Biochemist: Which surface of FliL, the gammaproteobacterial flagellar protein, does this 66-residue minibinder cover?

The target: MKIPFILLLALLSTTSVKAADYAYFGFEPSIVTNYVAVKKKMGYVRLTVELMIEDSSNYDVVEHHSPLLRDAIIDIIGQQPEAKVRSINGRHEIQRLCEERVKQLLEQETGKPLIKKLLFTQWLDN

The starting binder: QYPFRRFDKKSDLIEAVIPYQKAFMEGKGRDAGTDEELRAFLREMSDEDLQLFYMDMKGWYLRRVQ

Structural biologist: A strand, an adjoining loop and a neighbouring helix, mixing hydrophobic and charged side chains. Every structure and binding effect here is computed, not measured.

Biochemist: Can swapping p.Asp56Gly, p.Met57Phe and p.Arg63Ala into the binder be considered beneficial?

Structural biologist: No, it is predicted to be detrimental. Gly56 gives up aspartate's salt bridge to target Arg70 and hydrogen bond to target Val32's backbone. Phe57 shifts from target Thr33 to Asn34, and Ala63 only grazes target Asp71. The lost polar anchoring may matter, but the swaps are inseparable.

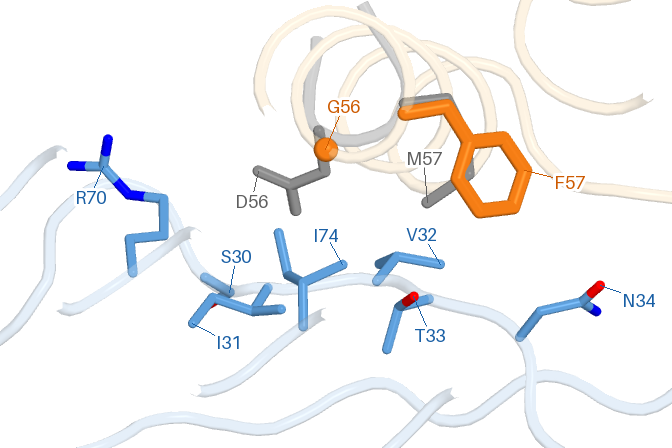
Binder swaps p.Asp56Gly and p.Met57Phe near target Val32, Asn34 and Arg70, with old side chains gray, new ones orange and target residues blue. Here and below, any dashes link polar atoms that lie close in one sampled model; the text counts only contacts that most of the models share.

Biochemist: Does the p.Leu38Met, p.Asp49Glu, p.Met57Tyr mutant enhance binding?

Structural biologist: No, predicted binding falls. Met38 still touches target Met42, and Tyr57 adds hydrogen bonds to the strand. However, Glu49 loses the salt bridge to target Arg46, as binder Arg64 does to target Asp71, possibly outweighing those gains.

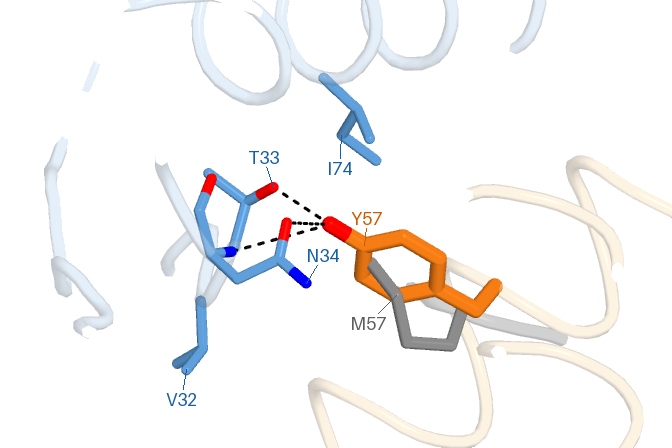
p.Met57Tyr beside target Thr33, Asn34 and Ile74.

Biochemist: Does p.Lys28His make the binder less effective?

Structural biologist: No, more effective in the prediction, so this becomes the parent sequence. In the binder's first helix, histidine replaces lysine's salt bridge to target Asp75 with a hydrogen bond and adds packing against target Gly78. A compact ring may fit this helical surface better.

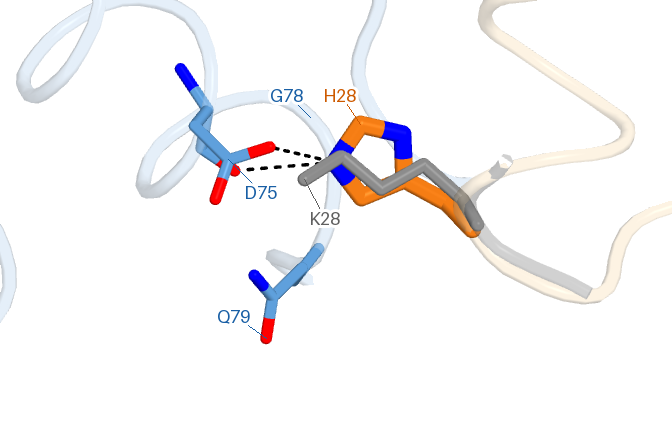
p.Lys28His with target Asp75, Gly78 and Gln79.

Biochemist: How would you classify p.Arg30Lys with p.Glu37Leu and p.Met45Val?

Structural biologist: Strongly affinity-reducing, as modelled. Loop residues 30 and 45 still touch target Val36 and Tyr44, respectively, and Leu37 loses only a marginal contact with target Met42. The contacts leave the drop unexplained.

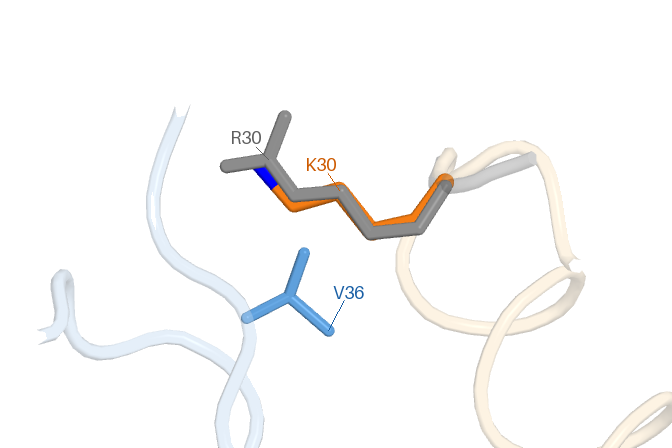
p.Arg30Lys beside target Val36.

Biochemist: Does p.Phe53Leu retain less affinity than the parent sequence?

Structural biologist: No, about the same is predicted. In the third helix, phenylalanine spans target Val32, Thr33 and Asn34, while leucine reaches only Val32. This background apparently tolerates that, and Phe53 stays.

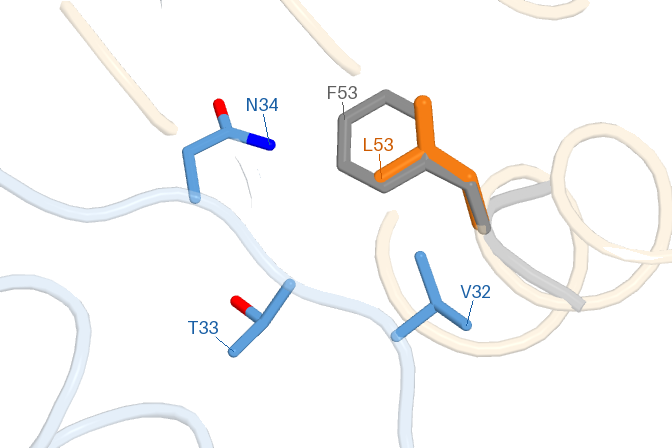
p.Phe53Leu against target Val32, Thr33 and Asn34.

Biochemist: Is combining p.Glu48Asp, p.Asp49Pro and p.Met57Ala beneficial?

Structural biologist: No, it is predicted to be severely detrimental, and the binder cannot be reliably placed. The original acids both pair with target Arg46, and Met57 touches target Thr33. Shorter side chains might miss these partners, and proline could distort the helix.

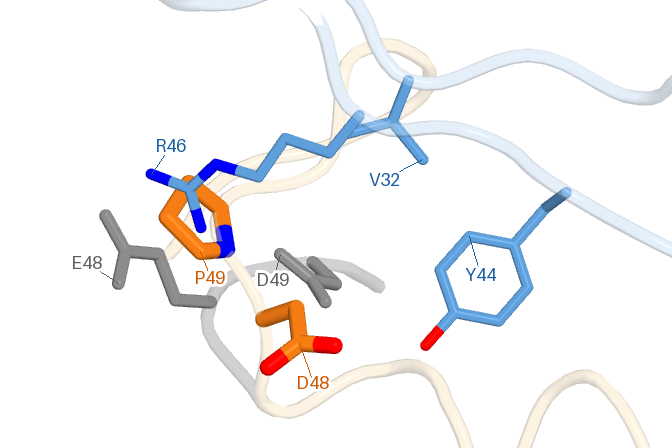
p.Asp49Pro and p.Glu48Asp laid onto the parent's pose, near target Tyr44 and Arg46.

Biochemist: Does p.Arg30Met enhance binding?

Structural biologist: No, computed binding drops sharply. Methionine keeps the contact with target Val36 and adds Tyr35, so lost packing is no explanation. Arginine's guanidinium group may supply something these contacts don't reveal.

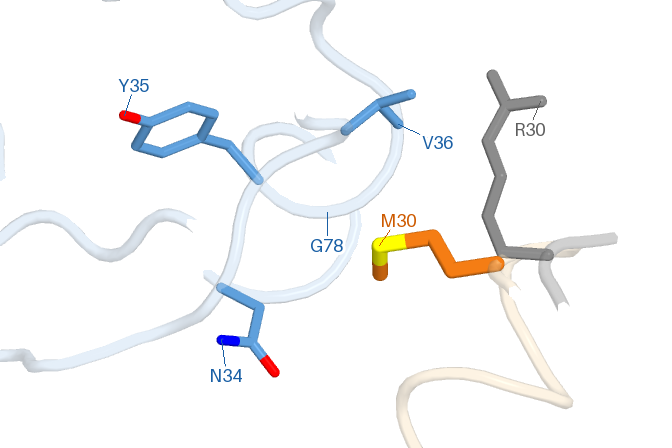
p.Arg30Met near target Tyr35 and Val36.

Biochemist: Do p.Tyr2Arg, p.Asp49Asn and p.Leu52Met leave the binder less effective?

Structural biologist: No, it is predicted to be more effective, and all three enter the parent sequence. Position 2 releases target Pro29, Asn49 hydrogen-bonds to target Arg46 in place of a salt bridge, and Met52 extends leucine's packing to target Ser30 and Arg46. No single swap can take the credit.

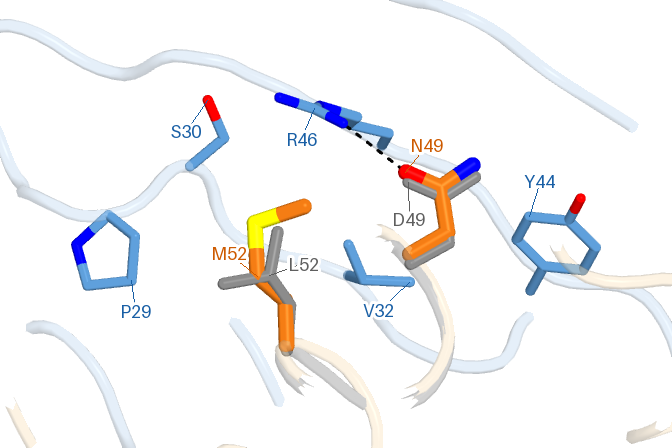
p.Leu52Met and p.Asp49Asn near target Ser30, Val32 and Arg46.

Biochemist: Where does the p.Gln1Glu, p.Phe24His, p.Phe41Ile mutant fall?

Structural biologist: Neutral, by prediction, so none is kept. Position 1 has no lasting target contact either way. His24 trades packing against target Asn34 and Gly78 for hydrogen bonds to Asn34 and Asp75. Ile41 moves from target Gly43 and Tyr44 toward Lys40 and Lys41. Gains and losses may cancel.

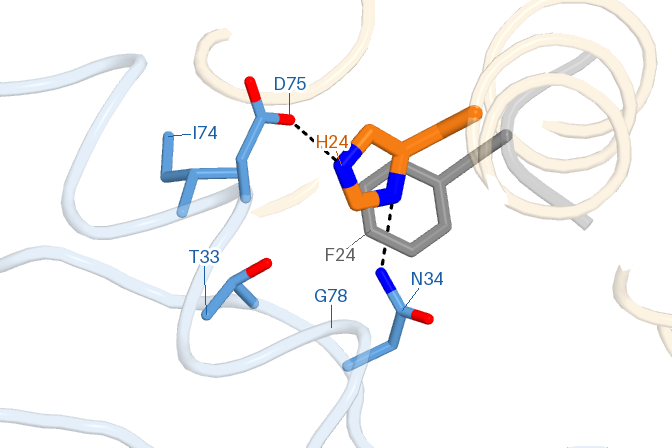
p.Phe24His among target Asn34, Ile74 and Asp75.

Biochemist: Does the mutant with p.Arg2Asp, p.Met45Ala and p.Trp60Met retain less affinity?

Structural biologist: Yes, far less is expected. Asp2 stays off the interface and Ala45 still touches target Tyr44. Met60 rests on the target helix but loses tryptophan's hydrogen bond to Asp75, while binder Asp56 loses its bond to target Val32. Both losses could contribute.

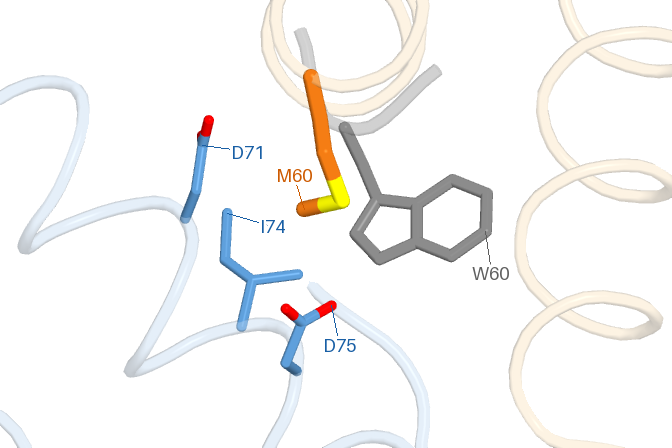
p.Trp60Met facing target Asp71, Ile74 and Asp75.

Biochemist: Can p.Arg30Tyr with p.Phe53Trp and p.Asp56Met be regarded as beneficial?

Structural biologist: No, the prediction is much worse, with no trustworthy binding arrangement. Methionine cannot reproduce Asp56's salt bridge to target Arg70, and the bulky rings might crowd target Val36 and the strand, but that is conjecture.

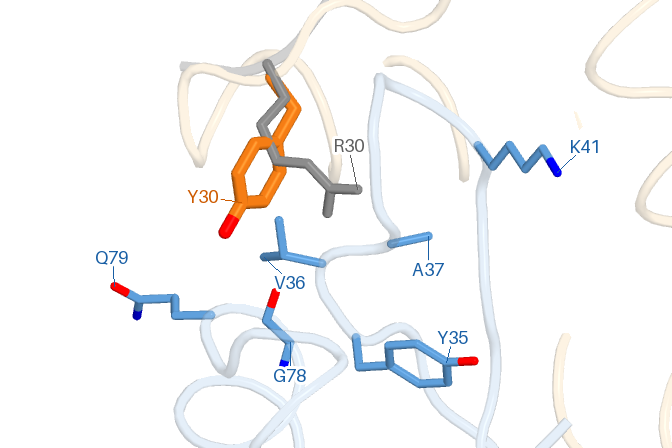
p.Arg30Tyr laid onto the parent's pose, near target Tyr35, Val36 and Gly78.

Biochemist: Does p.Phe53Leu enhance binding in the current parent sequence?

Structural biologist: No, here it greatly reduces predicted binding. Leucine again keeps target Val32 and loses Thr33 and Asn34. The same loss was tolerated earlier, so the swaps since made at binder positions 2, 49 and 52 may make the ring more important, though the contacts don't show how.

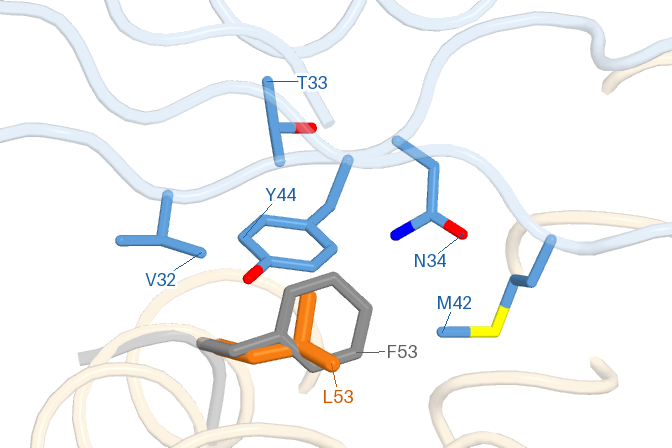
p.Phe53Leu beside target Val32, Thr33 and Asn34.

Biochemist: Does p.Phe41Asp render the binder less effective?

Structural biologist: No, it is modelled as more effective and joins the parent sequence. In the second helix, phenylalanine lay against target Met42, Gly43 and Tyr44. Aspartate instead hydrogen-bonds to the backbone of target Lys41 and Met42 and touches Lys40. A short carboxylate plausibly suits this lysine-bearing loop's backbone amides.

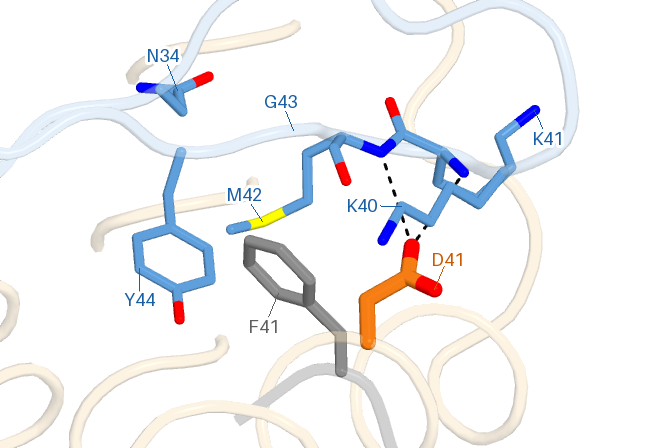
p.Phe41Asp at target Lys40, Lys41 and Met42.

Biochemist: How does p.Arg30Leu classify?

Structural biologist: Strongly affinity-reducing in the model. In this parent, arginine hydrogen-bonds to target Asn34 and the backbone of Tyr35 and Gly78, linking strand and helix. Leucine keeps only the packing against target Val36. Arginine's reach and multiple donors may explain why every mutant replacing it fares badly.

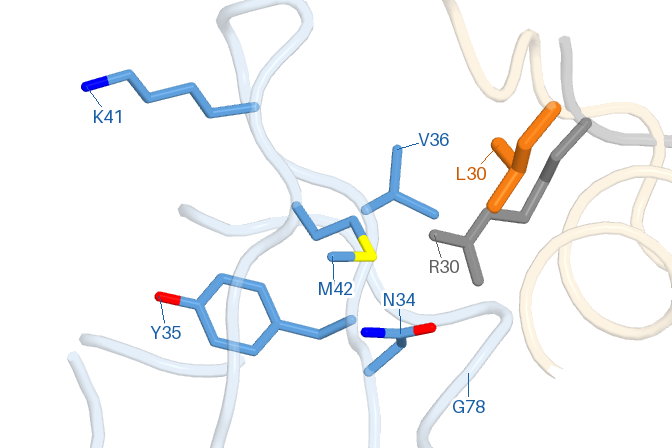
p.Arg30Leu near target Asn34, Tyr35, Val36 and Gly78.

Biochemist: Does p.Asp41Gln retain less affinity than the parent sequence?

Structural biologist: Yes, less is predicted. Glutamine keeps the backbone bond to target Met42 but loses the one to Lys41, along with the Lys40 contact. Longer and uncharged, it probably fits the loop less well.

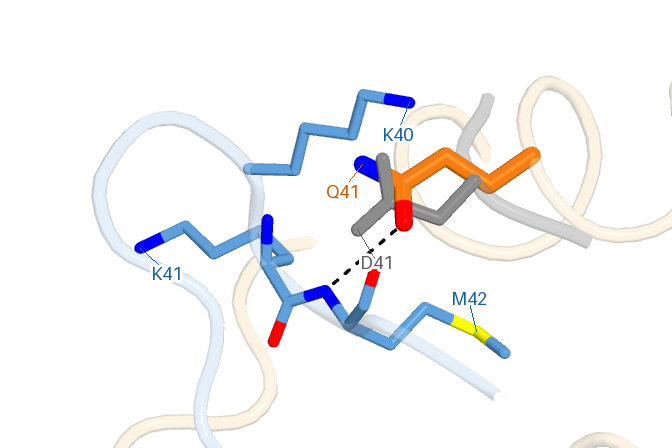
p.Asp41Gln beside target Lys40, Lys41 and Met42.

Biochemist: Are p.Ala32Lys, p.Glu37Asp and p.Asp41Pro beneficial together?

Structural biologist: No, they are computed to be detrimental. Positions 32 and 37 meet target Lys41 much as before, but Pro41 merely brushes the loop. Losing aspartate's hydrogen bonds is a likely, though not isolated, cause.

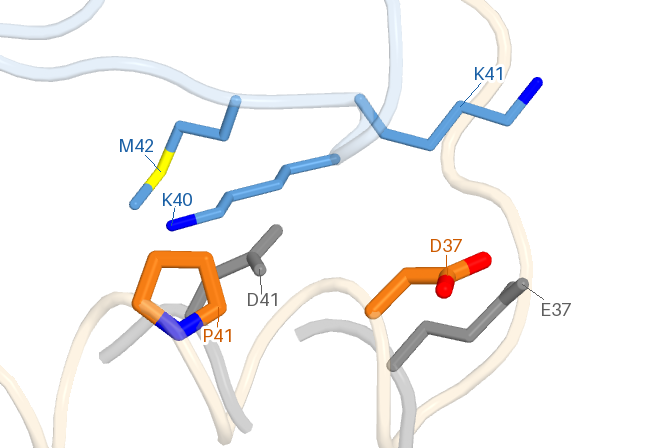
p.Asp41Pro and p.Glu37Asp near target Lys40, Lys41 and Met42.

Biochemist: Does p.Met52Ala enhance binding?

Structural biologist: No, predicted binding is essentially unaltered, and Met52 stays. Alanine keeps target Val32 and loses Ser30 and Arg46, suggesting that methionine's extra reach contributes little here.

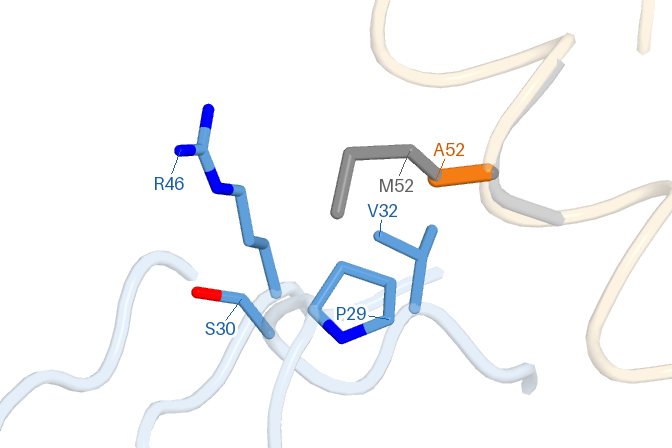
p.Met52Ala near target Ser30, Val32 and Arg46.

Biochemist: Does p.Trp60Arg make the binder less effective?

Structural biologist: Yes, less effective by prediction. Arginine still lies against target Asp71 and Asp75, and turns tryptophan's hydrogen bond with Asp75 into a salt bridge, but binder His28 loses its own bond to that residue. A rigid ring with a donor may suit this spot better than a flexible charge.

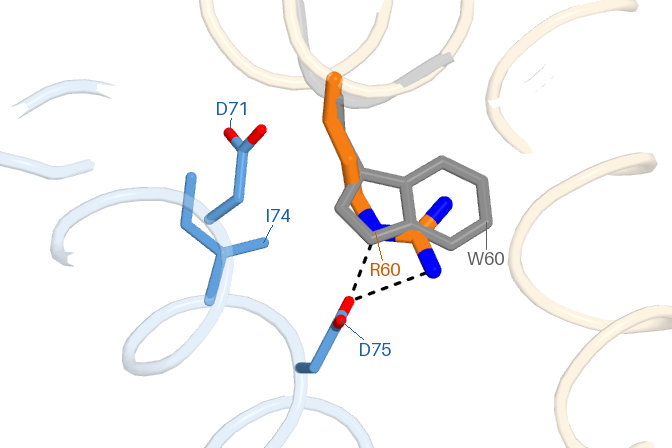
p.Trp60Arg facing target Asp71, Ile74 and Asp75.

Biochemist: Which design comes out best overall?

Structural biologist: The one carrying p.Tyr2Arg, p.Lys28His, p.Phe41Asp, p.Asp49Asn and p.Leu52Met. It is predicted to bind far better than the start, with a confidently modelled interface.

Its sequence: QRPFRRFDKKSDLIEAVIPYQKAFMEGHGRDAGTDEELRADLREMSDENLQMFYMDMKGWYLRRVQ

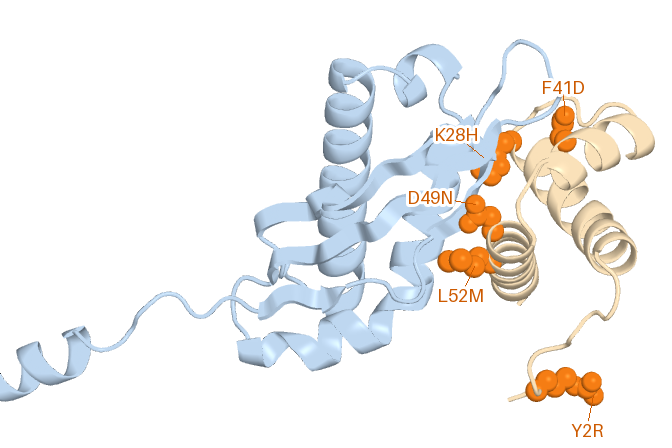
The final complex, with the target pale blue, the binder pale orange and side chains that differ from the start as orange spheres.

Biochemist: So what does this target want from a binder?

Structural biologist: The predictions favor arginine at binder position 30, bonding to the target's strand and helix, and a short acid at 41 for the backbone of target Lys41 and Met42. Against the target's acidic helix, they favor ring-shaped hydrogen-bond donors, His28 and Trp60, at Asp75. Along the strand they favor phenylalanine at 53, over target Val32 to Asn34.

Binder Asp56 pairs with target Arg70, and binder Glu48 and Asn49 hold target Arg46. These look worth keeping, although they change only alongside other swaps. Position 52 tolerates a small side chain.

The predictions argue against replacing Arg30, putting glutamine or proline at 41, or trading Trp60 for a flexible side chain. They also caution that a swap tolerated in one parent sequence, like p.Phe53Leu, can be costly in another.